User: The target is a cysteine methyltransferase from Thermoprotei.

Target sequence: MGNFLKELVYTLIQLVPIGKVTTYGSIAKILNIHPRVVGRILAKNERLIEIPCHRVVRSSGEIGGYRGGSIEFKAKLLKLEGVRVHVKNGKFYVNKEDIVDLYVRLFGNSRRS

Starting minibinder: MSDEEIKREIKKRRVKRLWKSVEKLLEALGNDEGIEELAKYSDDDHSAAKKKRRSPKIIKALMEVIEDEMEELED

Expert: The structures and the ranking of each variant's binding are computed predictions, not measurements.

User: What happens with R17->K, E37->P and V65->P in the binder?

Expert: The variant ranks lower than the starting design. Originally, R17 grazes target Q14 and E50, E37 rests on target G2, and V65 lies against target R105 and L106. The variant has no reliable predicted placement. Both prolines fall within helices and may disrupt them, though the changes cannot be judged separately.

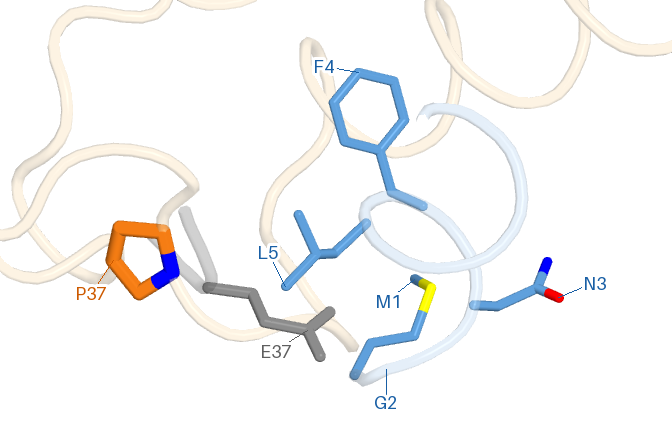
E37->P is overlaid on the earlier pose near target G2 and F4, with the old side chain gray, the new one orange and target residues blue. Here and below, any dashes link polar atoms that lie close in one sampled model; only those that persist from model to model count as bonds in the text.

User: What about S21->M, L25->F and L38->K?

Expert: This also ranks lower than the start. In the binder's first helix, S21 hydrogen-bonds to target Q14, and L25 nestles among target F4, E7, L8 and T11. L38, in the second helix, meets target F4 and L5. The new contacts are uncertain, but added bulk and charge may suit this largely hydrophobic patch poorly.

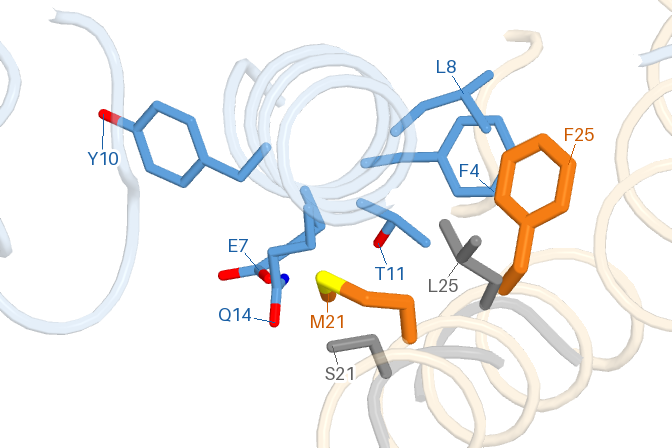
L25->F and S21->M are overlaid on the earlier pose beside target F4, L8, T11 and Q14.

User: And A61->K, in the third helix?

Expert: It ranks about level with the start and is not kept. Lysine touches target L106 and F107 just as alanine does, so the longer side chain seems tolerated without adding anything.

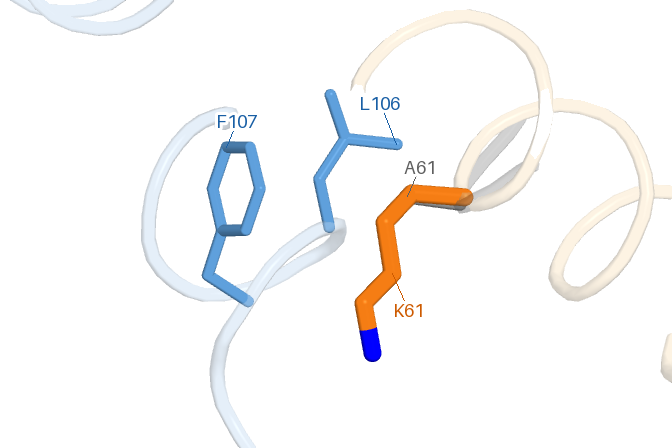
A61->K is shown with target L106 and F107.

User: How do N31->M, S55->M and A61->M fare?

Expert: Together they rank lower than the start. Beforehand, loop residue N31 brushes target M1, third-helix S55 brushes target F4, and A61 sits against target L106 and F107. The variant cannot be placed with confidence, so contacts do not reveal which methionine matters.

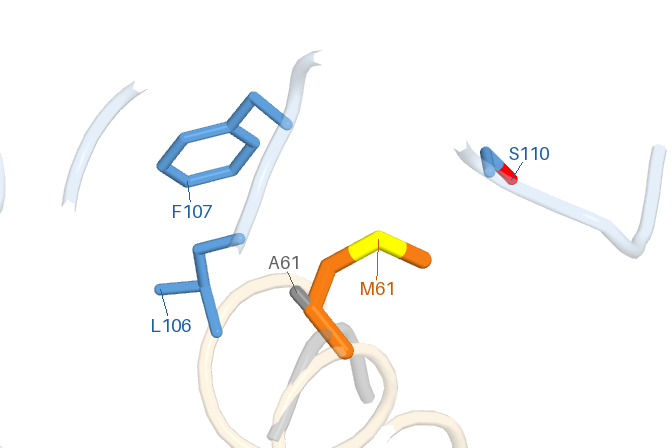
A61->M appears beside target L106, F107 and S110.

User: What do A28->G, G34->N and S42->M do?

Expert: This variant ranks far higher and becomes the best design so far. In the first helix, G28 mostly gives up alanine's contact with target F4, while binder L29 and second-helix N34 now lie against that ring. In the binder's loop, S42 only skims target N32 and I33, whereas M42 settles against N32. Binder H46 also reaches N32, and binder D43 forms a backbone hydrogen bond with it. The fit may improve at both sites, but no single change can take the credit.

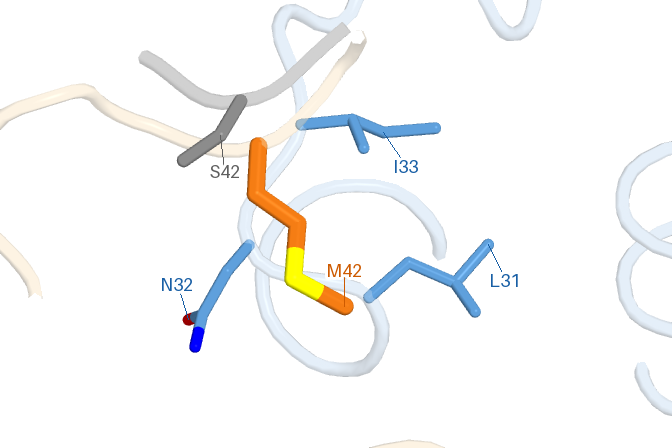
S42->M is shown with target L31, N32 and I33.

User: On that design, what does L62->I do?

Expert: It ranks lower. From the third helix, leucine reaches target T11, L12, L15 and L106. Isoleucine loses L106, and binder M42 and H46 leave target N32, despite new contacts elsewhere. Branching closer to the backbone probably fits this hydrophobic surface less well.

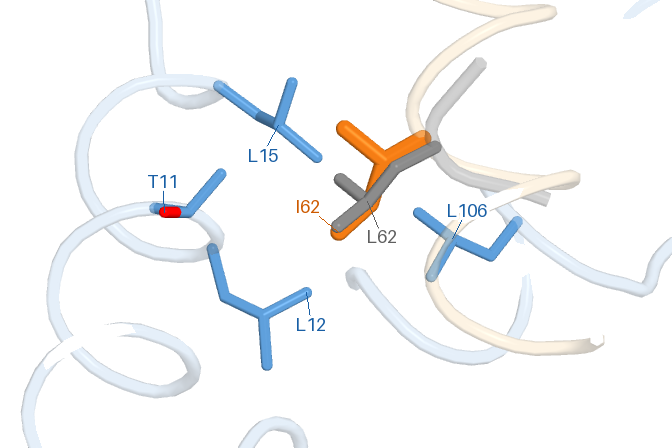
L62->I appears among target T11, L12, L15 and L106.

User: How about D43->I, in the loop?

Expert: The variant ranks higher, so this change joins the best design so far. Isoleucine retains the backbone pairing with target N32, adds hydrogen bonding to that residue through its own backbone, and rests against target N32 and I33. A nonpolar side chain plausibly suits I33 better than a charged one and helps seat the loop.

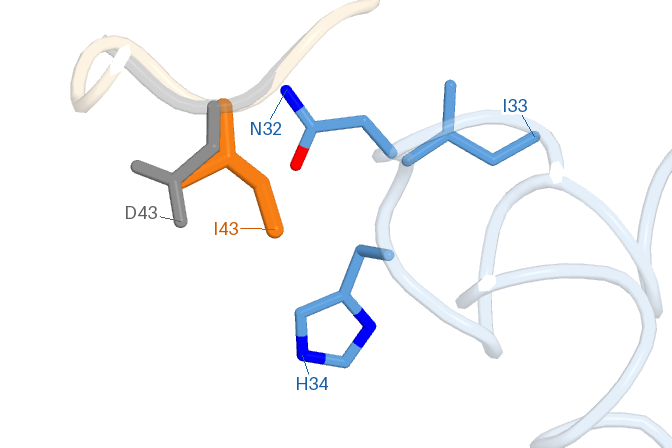
D43->I is shown beside target N32, I33 and H34.

User: What comes of R54->E?

Expert: It ranks far lower than the best design so far. R54, in the third helix, hydrogen-bonds to the backbone of target K29 and I30, while glutamate finds no lasting contact. The likely reason is that arginine is long and donates hydrogen bonds to backbone carbonyls, which the shorter, negative glutamate cannot do.

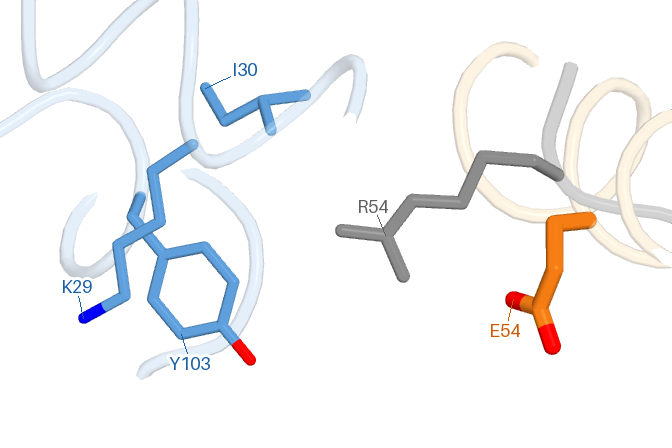
R54->E appears with target K29, I30 and Y103.

User: And V65->E, further along that helix?

Expert: The ranking is lower. Valine touches target L106, whereas glutamate instead forms a salt bridge with target R105. Binder R14 also ends up near the like-charged R105. The new charge pair apparently does not make up for this repulsion and the lost hydrophobic contact.

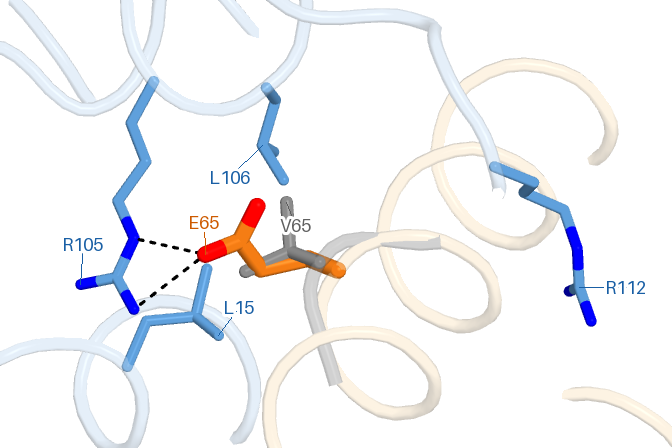
V65->E is shown with target L15, R105, L106 and R112.

User: What if L25->F, I58->L and L62->F are combined?

Expert: That variant ranks far lower. The original side chains cover much of the target's hydrophobic face: L25 at target F4 and L8, I58 at target I30 and L31, and L62 around target L12 and L15. No dependable arrangement emerges afterward. All the replacements are hydrophobic, which suggests that shape matters too.

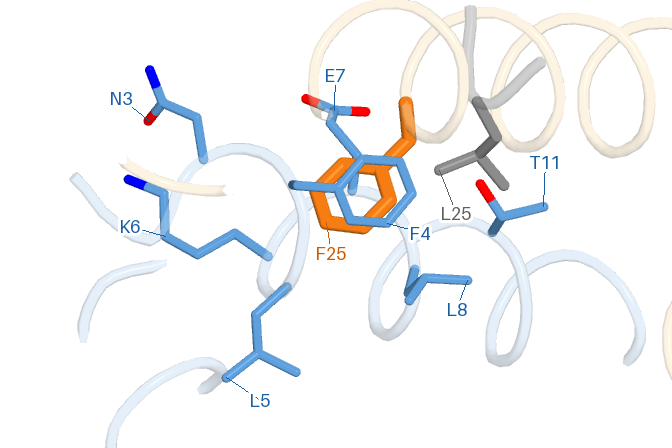
L25->F is overlaid on the earlier pose near target F4, E7, L8 and T11.

User: How does M42->Q compare?

Expert: It ranks lower than the best design so far. This loop position trades methionine's contact with target N32 for a hydrogen bond to the backbone of target L31. Packing may be worth more here, since a polar amide must shed water to make its bond.

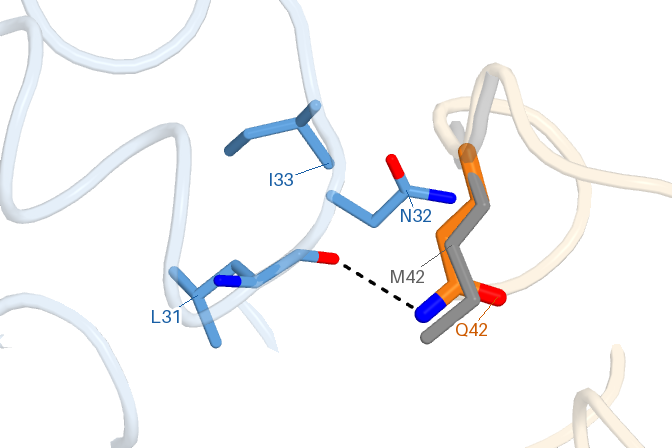
M42->Q appears beside target L31, N32 and I33.

User: What about V65->W?

Expert: Tryptophan ranks far lower. It lies against target L15 rather than L106. Meanwhile, binder L62 loses target L12, binder M42 loses target N32, and the salt bridge from binder E69 to target R105 disappears. The large ring seems to unsettle the wider interface.

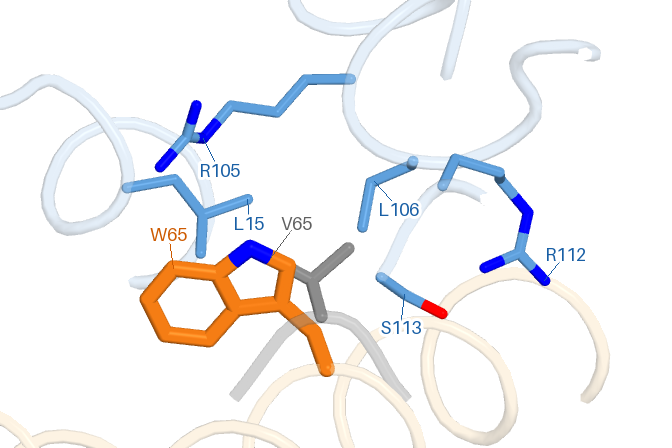
V65->W is shown near target L15, R105 and L106.

User: What does E69->A do?

Expert: The variant ranks far lower. E69, late in the third helix, pairs with target R105, and alanine has no charge to offer. The binder's placement becomes uncertain, suggesting that this salt bridge helps anchor it.

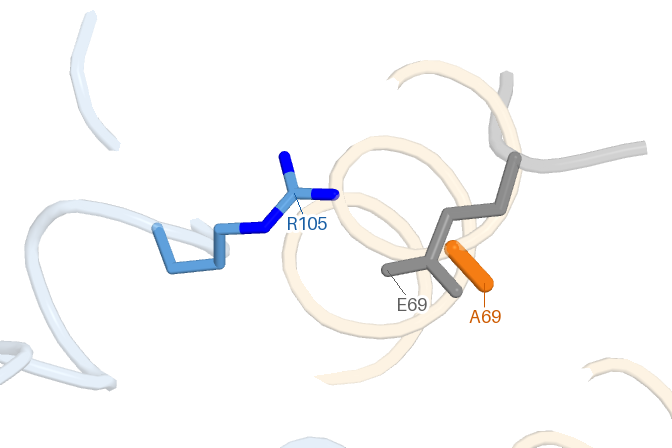
E69->A is overlaid on the earlier pose beside target R105.

User: And L25->F by itself?

Expert: Alone, it ranks far lower. Leucine fits among target F4, E7, L8 and T11, but with phenylalanine the prediction settles on no trustworthy arrangement. The rigid ring is probably too bulky, and may also have hurt both earlier combinations containing it.

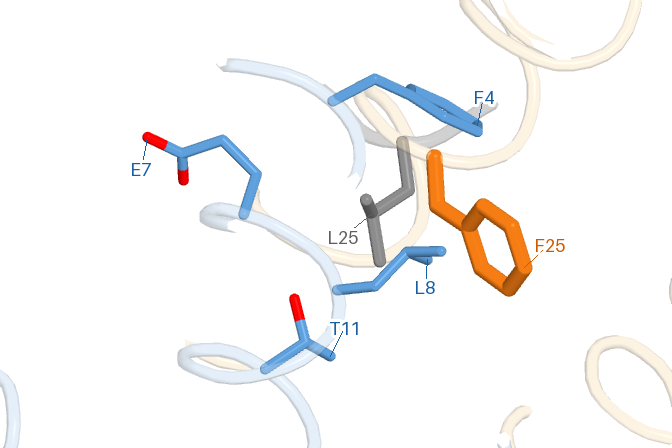
L25->F appears among target F4, E7, L8 and T11.

User: How does L29->Y fare, a helical turn away?

Expert: It comes out far lower in the ranking. Leucine touches target F4, and tyrosine reaches both F4 and target L8, while binder K57 loses target F107. These contacts do not readily explain so large a drop.

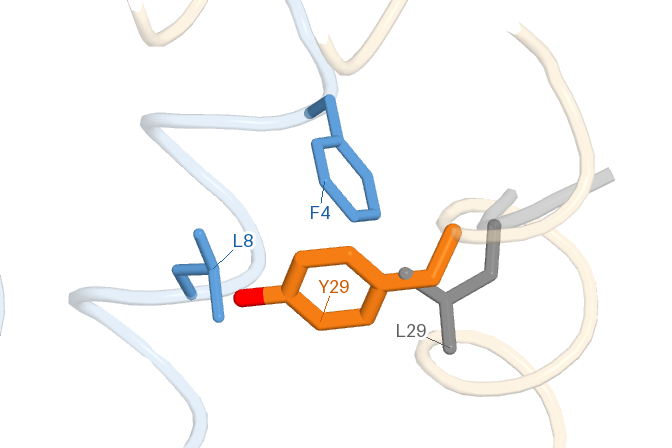
L29->Y is shown with target F4 and L8.

User: What happens with I58->M?

Expert: This ranks far lower than the best design so far. Isoleucine, in the third helix, sits against target I30 and L31, while the methionine variant cannot be positioned reliably. A compact, branched side chain may fill this site better than a long, flexible one.

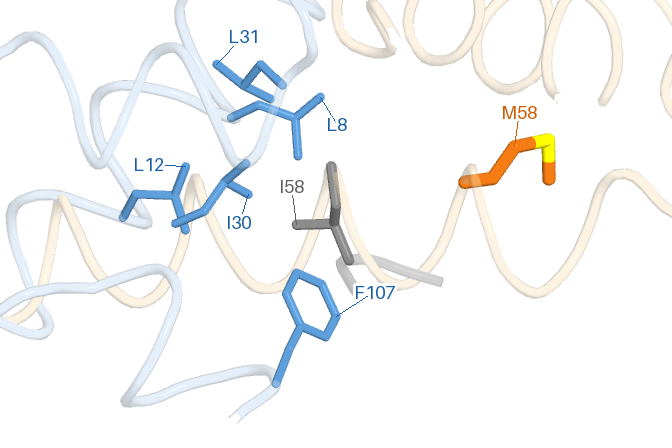
I58->M is overlaid on the earlier pose near target I30, L31 and F107.

User: Which design is best overall?

Expert: The one carrying A28->G, G34->N, S42->M and D43->I. It ranks far higher than the start and has a confidently predicted interface.

Final sequence: MSDEEIKREIKKRRVKRLWKSVEKLLEGLGNDENIEELAKYMIDDHSAAKKKRRSPKIIKALMEVIEDEMEELED

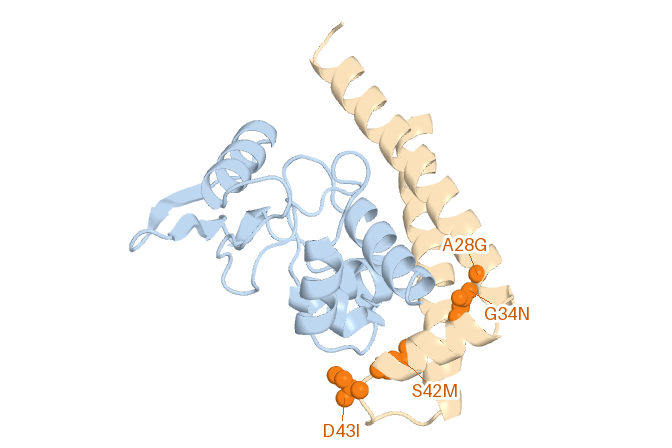
The final complex shows the target in pale blue and the binder in pale orange, with side chains that differ from the start as orange spheres.

User: What does this target want from a binder?

Expert: The predictions favor closely fitted aliphatic side chains on its hydrophobic face: binder L25 and L29 at target F4, I58 at target I30 and L31, L62 at target L12, L15 and L106, and V65 at target L106. They also favor polar anchors, with binder R54 bonding to the backbone of target K29 and I30, and binder E69 pairing with target R105. In the binder's loop, nonpolar M42 and I43 are preferred around target N32 and I33. Binder G28 and N34 are supported only as part of a combination, while position 61 tolerates lysine.

The predictions disfavor aromatic rings at binder positions 25, 29 and 65, methionine at 58, isoleucine at 62, removal of either anchor and, less certainly, prolines within helices. At 42 and 65, they favor keeping the existing packing over trading it for a new polar bond.